This tutorial follows a nanobody against UPF0125 protein DEO98_04195, a protein from Legionellales.

Target sequence: MHFVCALRNSMVKIEIAYVAQNQAYFYQILELPVNTTVEQALELSDIYCNFPETKTLTVGIFAKAVSRTQLLVTGDRIELYRPLTLNPKDRRKLLSKSSKKA

Starting nanobody, numbered straight along its chain: EVQLVESGGGLVQPGGSLRLSCAASGRTFSIVAMGWFRQAPGQEREFVALISSLRDRTDYSDSAKGRFTISRDNAKNTVYLQMNSLKPEDTGVYFCAANTSGYGLFDYWGQGTQVTVSS

Here is the predicted structure of the unmutated complex.
Amino acid sequence: MHFVCALRNSMVKIEIAYVAQNQAYFYQILELPVNTTVEQALELSDIYCNFPETKTLTVGIFAKAVSRTQLLVTGDRIELYRPLTLNPKDRRKLLSKSSKKA
Amino acid sequence: EVQLVESGGGLVQPGGSLRLSCAASGRTFSIVAMGWFRQAPGQEREFVALISSLRDRTDYSDSAKGRFTISRDNAKNTVYLQMNSLKPEDTGVYFCAANTSGYGLFDYWGQGTQVTVSS
Repeated sequence: MHFVCALRNSMVKIEIAYVAQNQAYFYQILELPVNTTVEQALELSDIYCNFPETKTLTVGIFAKAVSRTQLLVTGDRIELYRPLTLNPKDRRKLLSKSSKKA
Repeated sequence: EVQLVESGGGLVQPGGSLRLSCAASGRTFSIVAMGWFRQAPGQEREFVALISSLRDRTDYSDSAKGRFTISRDNAKNTVYLQMNSLKPEDTGVYFCAANTSGYGLFDYWGQGTQVTVSS
């Protein structure tokens, strides 16, 4: 019983979601080995084929930006963030938060 | 093969509420997500809400967030969109959609149900 639970922990089940500029919606569920990164999941998915622009977009999990090298856990939802057409104040605020990590 | 049938549209005053239903039939075990899209005259179809099979996670467009709620009744293979605080800009044809493929796009669509918000 406990041994069966340990064997099932060799895989992670995750979501990928993206809203394109034309309002098309990409949604895919993948089951992947443990130690799979965000970028590896995106490469194994259909997203780059359907939406090549996502190759350079910021990625996040539940509205928090993450590195493409971050390891996935079951229940993670990978999100792709388009650059927004924002008023200047909101755009400057968004860019300021990104640059603080440097 | 999946069929989707929407219902619950109608005419409502601003500030009012409607509940849309989408009944799925056919090979429903293959559905991994269901969602609602809407299209106003002269506009492209736009995303409104999604509910996934993975832990019933939801996602909303900016215009829907806080006012609309998507939910699912797995026993009836039915998805609902509860729309509150309706505004004239919510007027349009609301389509139910299902994602049944592994390639990430919505591949089944209902016929649509008209929602009109007008005084």

Nobody has measured affinity for any of these molecules: the structures and the verdicts on binding are all computed predictions.

## Mutant 1: tyrosine in place of Arg57

There is reason to expect that tyrosine in place of Arg57 makes binding to the target weaker. The parent, here the starting nanobody, stays as it is. Position 57 lies in the second binding loop, CDR2. The substitution trades a long, positively charged side chain for a neutral aromatic ring, and the lost charge may be what hurts. Neither molecule has a dependable modelled placement on the target, so no contact can confirm this.

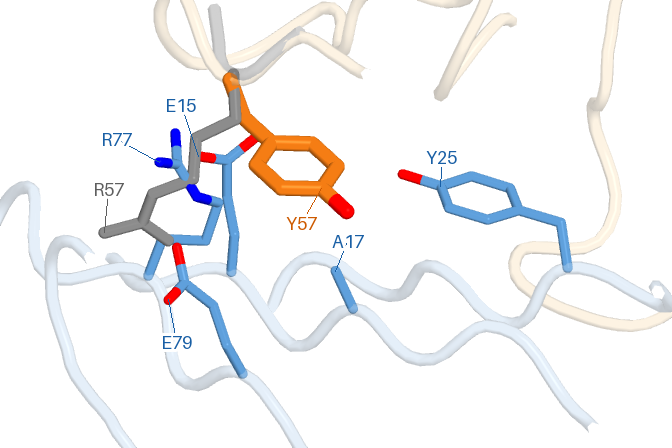
Close-up of tyrosine in place of Arg57, old side chain gray and new one orange, with target residues Glu15, Ala17, Tyr25, Arg77 and Glu79 in blue. Only one of the repeated predictions is pictured each time, with dashes for its possible hydrogen bonds; the text follows the consensus of the predictions, so the two can differ.

## Mutant 2: serine in place of Thr58

In terms of binding the target, serine in place of Thr58 presumably makes the mutant inferior to the parent, which is kept. This CDR2 substitution is small: both side chains carry a hydroxyl, and serine merely lacks threonine's methyl group. That missing methyl may matter, but the models place neither version reliably, and the cause stays open.

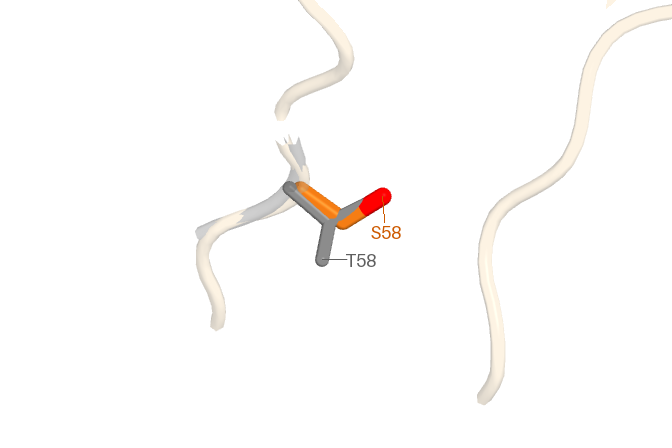
Close-up of serine in place of Thr58, with no target residue near enough to be drawn.

## Mutant 3: leucine in place of Asp59

The predicted binding of the mutant with leucine in place of Asp59 underperforms the parent's, so Asp59 remains. Also in CDR2, this substitution removes a negative charge and puts a greasy side chain where a polar one was. Losing the charge is a plausible reason for the decline. Without a trustworthy pose before or after, it is not possible to say which target residue misses it.

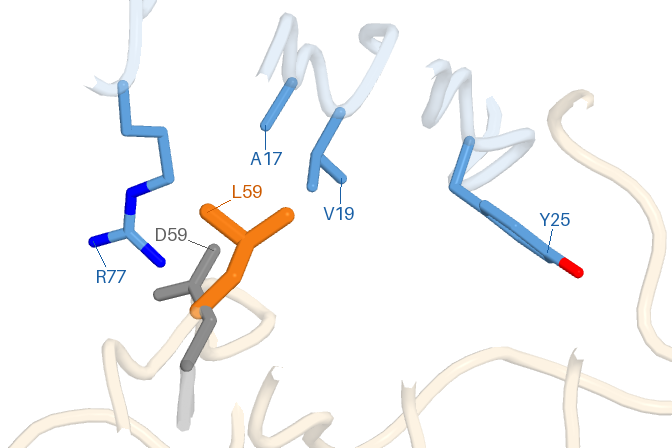
Close-up of leucine in place of Asp59, with target residues Ala17, Val19, Tyr25 and Arg77.

## Mutant 4: arginine in place of Phe106

Once arginine replaces Phe106, the nanobody is expected to bind the target more loosely. The parent is unchanged. Position 106 belongs to CDR3, the third binding loop. A flat, nonpolar aromatic ring gives way to a long, charged chain, and the loss of the ring may be the problem. The modelled poses are too uncertain to show what either side chain touches.

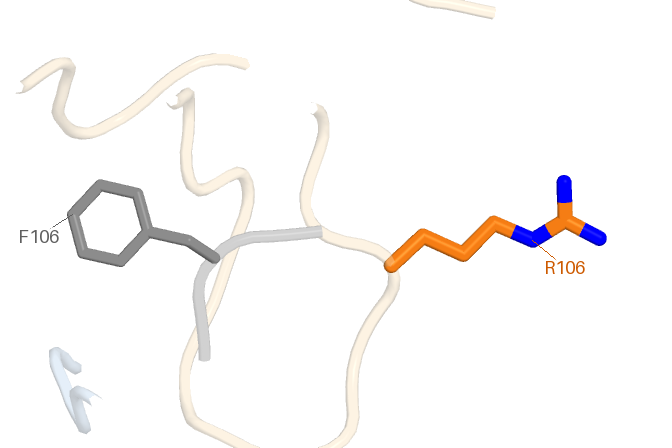
Close-up of arginine in place of Phe106, with no target residue near enough to be drawn.

## Mutant 5: tyrosine in place of Leu105

With tyrosine in place of Leu105, modelled binding to the target is weaker than for the parent, and leucine stays. This is the CDR3 neighbor of Phe106. Tyrosine is bulkier than leucine and adds a hydroxyl, so it may fit less well in a space that suits a compact, greasy side chain. That is only a guess, since no reliable contacts are available for either molecule.

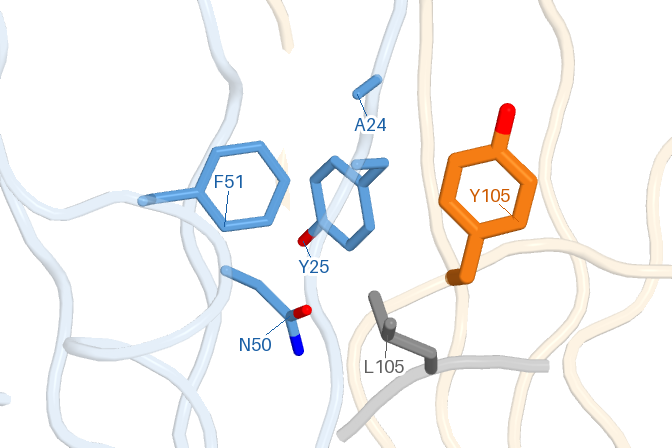
Close-up of tyrosine in place of Leu105, with target residues Ala24, Tyr25, Asn50 and Phe51.

## Mutant 6: glycine in place of Asn99

In the event of glycine in place of Asn99, affinity for the target will probably decrease. The parent carries on with asparagine. Position 99 is near the start of CDR3. Glycine has no side chain beyond a hydrogen, so whatever the asparagine's amide group contributes disappears. What that contribution might be cannot be read from the models, which find no firm placement in either case.

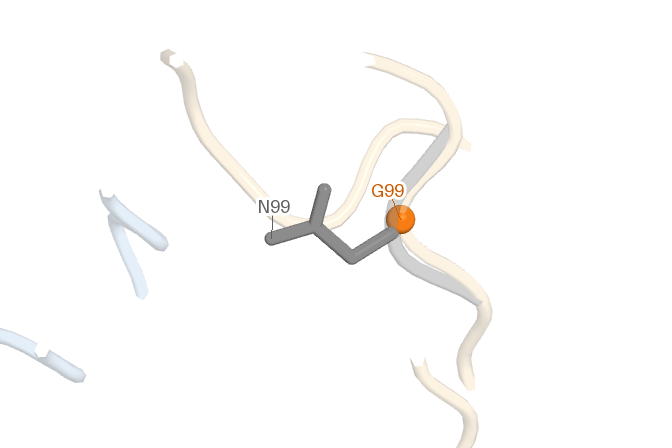
Close-up of glycine in place of Asn99, with no target residue near enough to be drawn.

## Mutant 7: lysine in place of Leu54

There is reason to expect that lysine in place of Leu54 makes binding to the target weaker, and the parent is retained. In CDR2, a nonpolar side chain becomes a longer one with a positive charge at its tip. Burying such a charge is costly, which may explain the drop if position 54 faces the target. The uncertain poses leave that condition untested here.

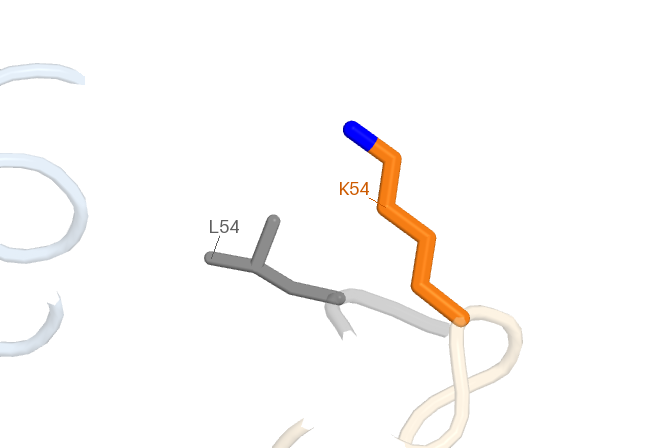
Close-up of lysine in place of Leu54, with no target residue near enough to be drawn.

## Mutant 8: phenylalanine in place of Tyr103

In terms of binding the target, phenylalanine in place of Tyr103 presumably makes the mutant superior to the parent. It becomes the new parent, and Phe103 is carried forward. The CDR3 substitution removes a single hydroxyl and keeps the ring. The modelled complex is now settled enough to read: Phe103 rests against the target's Asp46, and its backbone hydrogen-bonds to the target's Asn50. The old tyrosine has no dependable contacts to compare, so the reason for the gain is unclear.

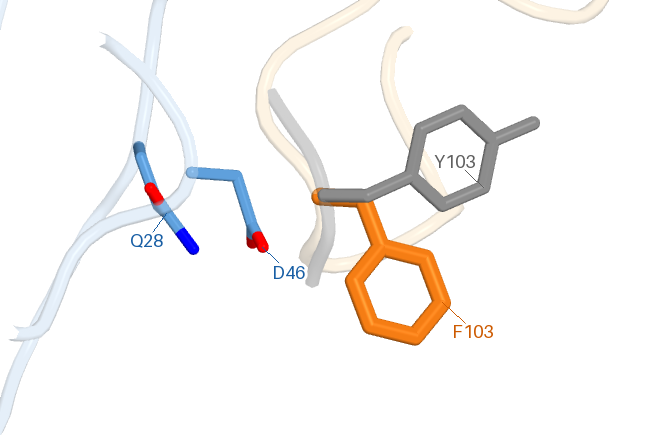
Close-up of phenylalanine in place of Tyr103, with target residues Gln28 and Asp46.

## Mutant 9: serine in place of Asp59

The predicted binding of the mutant with serine in place of Asp59 underperforms the parent's by a wide margin, and Asp59 stays. In the parent, this CDR2 aspartate hydrogen-bonds to the target's Tyr25 and lies against it. With serine, no reliable pose remains. Serine is polar too, but shorter and uncharged. Like the earlier leucine, it lacks the negative charge, which is probably part of what the position needs.

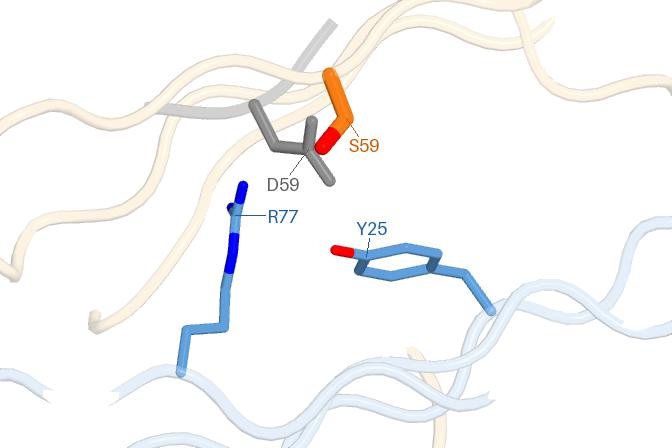
Close-up of serine in place of Asp59, with target residues Tyr25 and Arg77.

## Mutant 10: glutamate in place of Asn99

Once glutamate replaces Asn99, the nanobody is expected to bind the target far more loosely. The parent keeps its asparagine. There, the Asn99 side chain hydrogen-bonds to the backbone of the target's Tyr27. The mutant has no trustworthy placement. Glutamate is longer and negatively charged and, like glycine, has no amide group, so the loss of that amide is a likely cause.

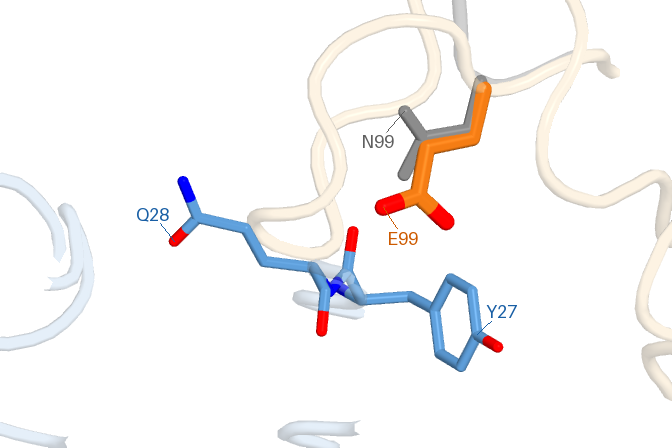
Close-up of glutamate in place of Asn99, with target residues Tyr27 and Gln28.

## Mutant 11: isoleucine in place of Asn99

With isoleucine in place of Asn99, modelled binding to the target is much weaker than for the parent, which again stays. The same side-chain hydrogen bond to the backbone of the target's Tyr27 is at stake. Isoleucine is purely nonpolar and cannot make it, and the model loses its firm pose. Removing the side chain, charging it and making it greasy all disappoint, which fits a need for the amide.

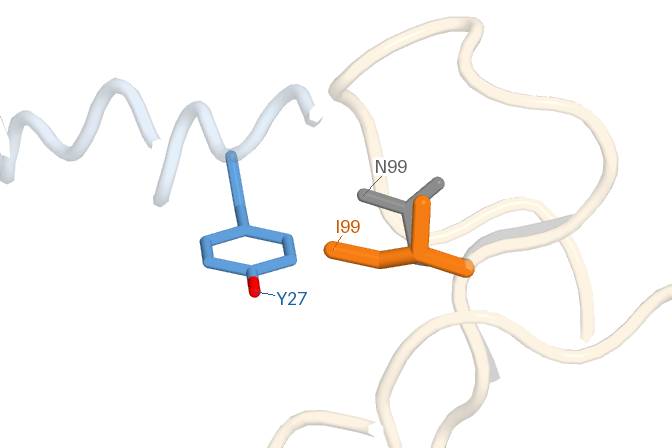
Close-up of isoleucine in place of Asn99, with target residue Tyr27.

## Mutant 12: serine in place of Gly102

In the event of serine in place of Gly102, affinity for the target will probably increase, and by a large amount. The mutant becomes the parent, now carrying Ser102 and Phe103. Contacts do not account for this. The backbone at position 102, in CDR3, hydrogen-bonds to the target's Gln28 both before and after. Elsewhere, Arg57 lets go of the target's Phe62, and Phe103 of its Asp46. One possibility is that serine makes the loop less flexible than glycine does.

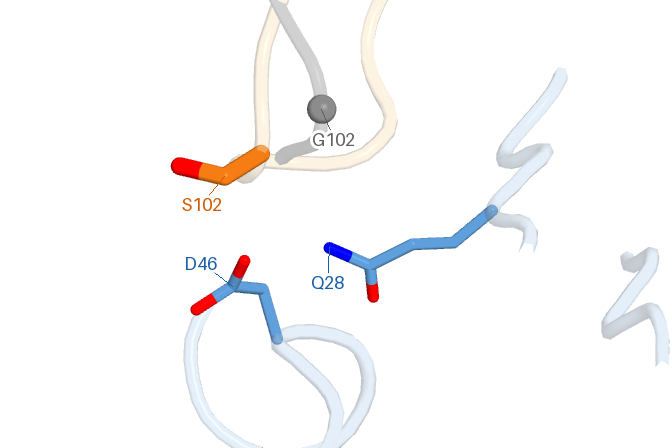
Close-up of serine in place of Gly102, with target residues Gln28 and Asp46.

## Mutant 13: leucine in place of Phe106

There is reason to expect that leucine in place of Phe106 makes binding to the target much weaker, so the parent keeps phenylalanine. In the parent, the Phe106 ring lies against the target's Tyr25; leucine hardly reaches it. Leu50 of the nanobody also loses Tyr27 of the target. New contacts appear, from Val32 to Tyr27, from Arg57 to Phe62, and as a salt bridge between Asp59 and the target's Arg77, yet they do not seem to compensate. Leucine is greasy but not aromatic, and the missing ring is the likely fault.

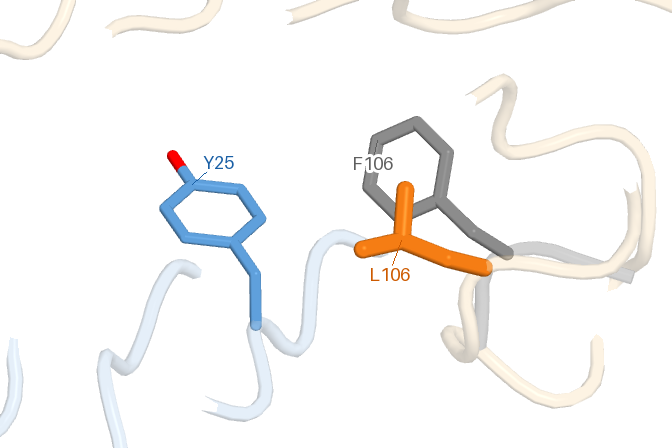
Close-up of leucine in place of Phe106, with target residue Tyr25.

## Mutant 14: phenylalanine in place of Leu54

In terms of binding the target, phenylalanine in place of Leu54 presumably makes the mutant superior to the parent. It takes over as parent, with Phe54, Ser102 and Phe103 all in place. Leu54 touches the target's Lys13 and Glu15; Phe54 keeps both and adds Ile29 and Gly75. Nearby, Arg57 also comes to rest on Gly75. The larger nonpolar surface of phenylalanine probably explains the wider contact.

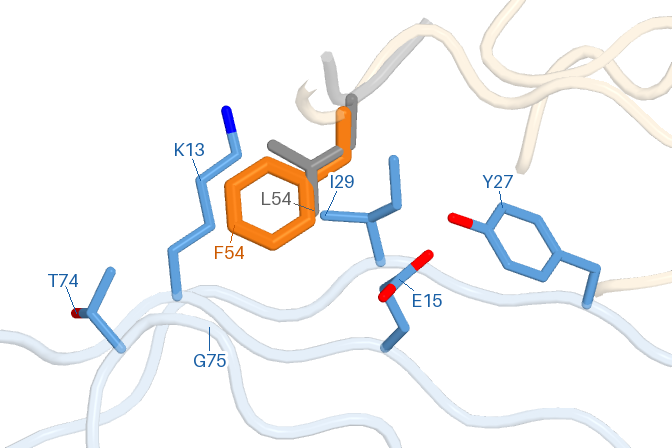
Close-up of phenylalanine in place of Leu54, with target residues Lys13, Glu15, Tyr27, Ile29, Thr74 and Gly75.

## Mutant 15: glutamine in place of Arg57

The predicted binding of the mutant with glutamine in place of Arg57 underperforms the parent's, and Arg57 is kept. In the parent, this arginine forms a salt bridge with the target's Glu15, lies against Phe62 and Gly75, and hydrogen-bonds through its side chain to the backbone of Gly75. Glutamine only rests on Glu15. Farther away, the backbone of Phe47 loses its hydrogen bond to the target's Gln23. Glutamine is polar but neutral and shorter, so, as with tyrosine, the positive charge is probably missed.

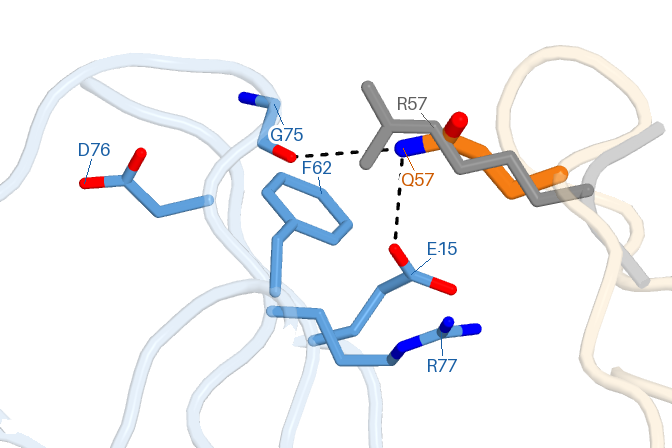
Close-up of glutamine in place of Arg57, with target residues Glu15, Phe62, Gly75, Asp76 and Arg77.

## Mutant 16: valine in place of Phe106

Once valine replaces Phe106, the nanobody is expected to bind the target far more loosely. The parent remains. Phe106 lies against the target's Tyr25, whereas valine makes no lasting contact. Gains appear elsewhere: Phe47 reaches Val19, Ser52 hydrogen-bonds to Glu15, and Asp59 pairs with Arg77. Against them, the Phe47 backbone loses Gln23 and Arg57 loses Gly75. Valine is small and not aromatic, and probably cannot replace the ring.

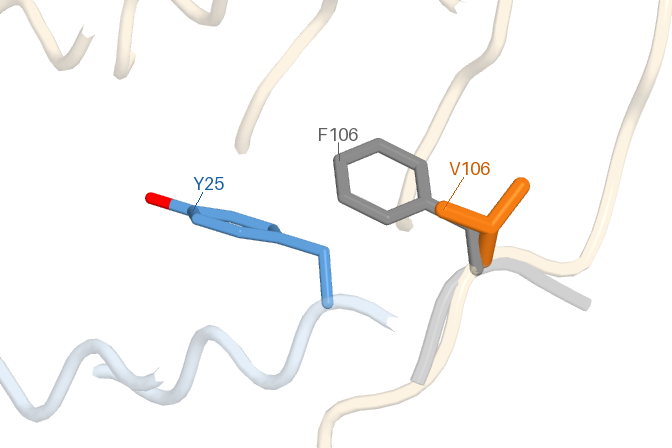
Close-up of valine in place of Phe106, with target residue Tyr25.

## Mutant 17: asparagine in place of Phe103

With asparagine in place of Phe103, modelled binding to the target is about the same as for the parent, which stays as it is. The contact is unchanged too: the backbone at 103 hydrogen-bonds to the target's Asn50 with either residue. Because that bond does not come from the side chain, a polar amide can probably stand in for an aromatic ring at little cost.

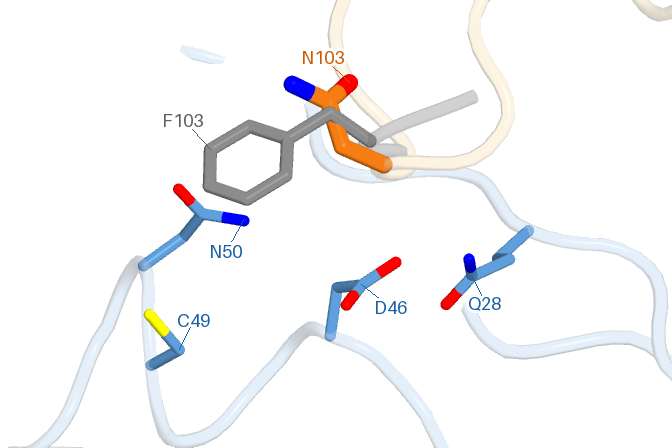
Close-up of asparagine in place of Phe103, with target residues Gln28, Asp46, Cys49 and Asn50.

## Mutant 18: asparagine in place of Phe54

In the event of asparagine in place of Phe54, affinity for the target will probably decrease sharply, so Phe54 is retained. Asparagine hydrogen-bonds to the target's Glu15 and rests on it, but gives up Lys13, Ile29 and Gly75. New contacts from Glu44 to Asn22 and from Phe47 to Val19 do not appear to make up for that. A small polar side chain offers little nonpolar surface, the likely weakness here.

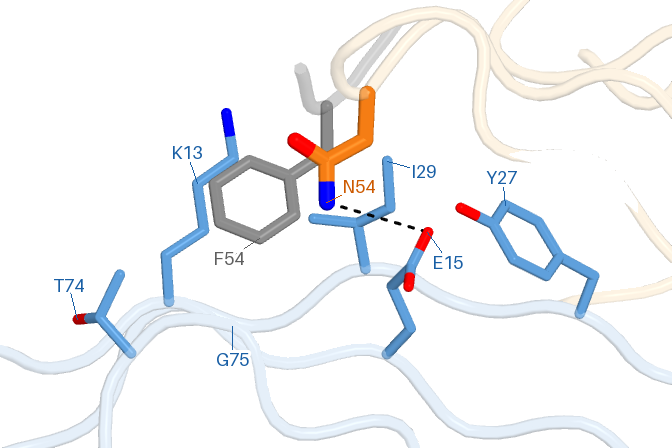
Close-up of asparagine in place of Phe54, with target residues Lys13, Glu15, Tyr27, Ile29, Thr74 and Gly75.

## The overall best

The last parent is the best design overall. It differs from the starting nanobody by phenylalanine in place of Leu54, serine in place of Gly102 and phenylalanine in place of Tyr103, and its predicted binding is far stronger.

Best nanobody: EVQLVESGGGLVQPGGSLRLSCAASGRTFSIVAMGWFRQAPGQEREFVALISSFRDRTDYSDSAKGRFTISRDNAKNTVYLQMNSLKPEDTGVYFCAANTSSFGLFDYWGQGTQVTVSS

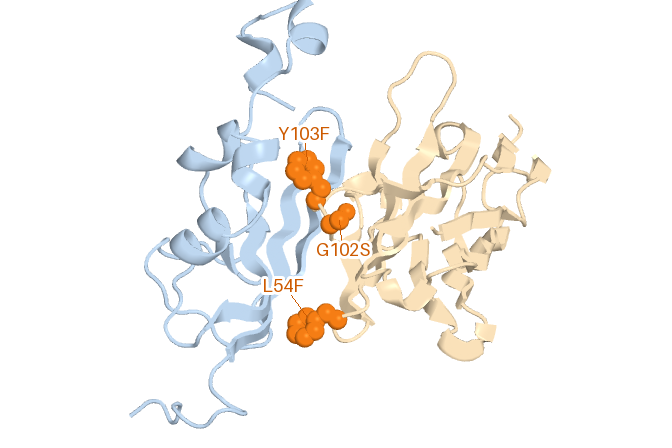
The whole final complex, target pale blue and nanobody pale orange, with the side chains that differ from the start shown as orange spheres.

## What this target wants from a binder

The predictions favor a nanobody that covers the target's Tyr25 and Tyr27 and reaches out to Glu15 and Gly75.

Position 106 favors an aromatic ring against Tyr25; arginine, leucine and valine all fall short. Position 54 favors a large nonpolar side chain. Phenylalanine does better than leucine, while lysine and asparagine do worse, so charged or small polar groups are best avoided there.

Position 57 favors arginine, whose positive charge pairs with the target's Glu15; neutral tyrosine and glutamine both lose out. Position 59 favors aspartate, which hydrogen-bonds to Tyr25, over leucine or serine. Position 99 favors asparagine, whose side chain holds the backbone of Tyr27; glycine, glutamate and isoleucine all fail to replace it.

Some lessons are less certain. Serine at 102 brings a large predicted gain that the contacts do not explain. At 103, phenylalanine improves on tyrosine, yet asparagine later matches it, so the backbone bond to Asn50 may matter more than the side chain. Leucine at 105, which lies against Phe26, Asn50 and Phe51 in the final model, and threonine at 58, whose backbone hydrogen-bonds to Arg77, each face only one alternative. Keeping them is the safer choice, not a proven rule.

One broader habit follows from the predictions: new contacts elsewhere do not rescue a mutant that loses a key side chain, so protect the established contacts before seeking extra ones.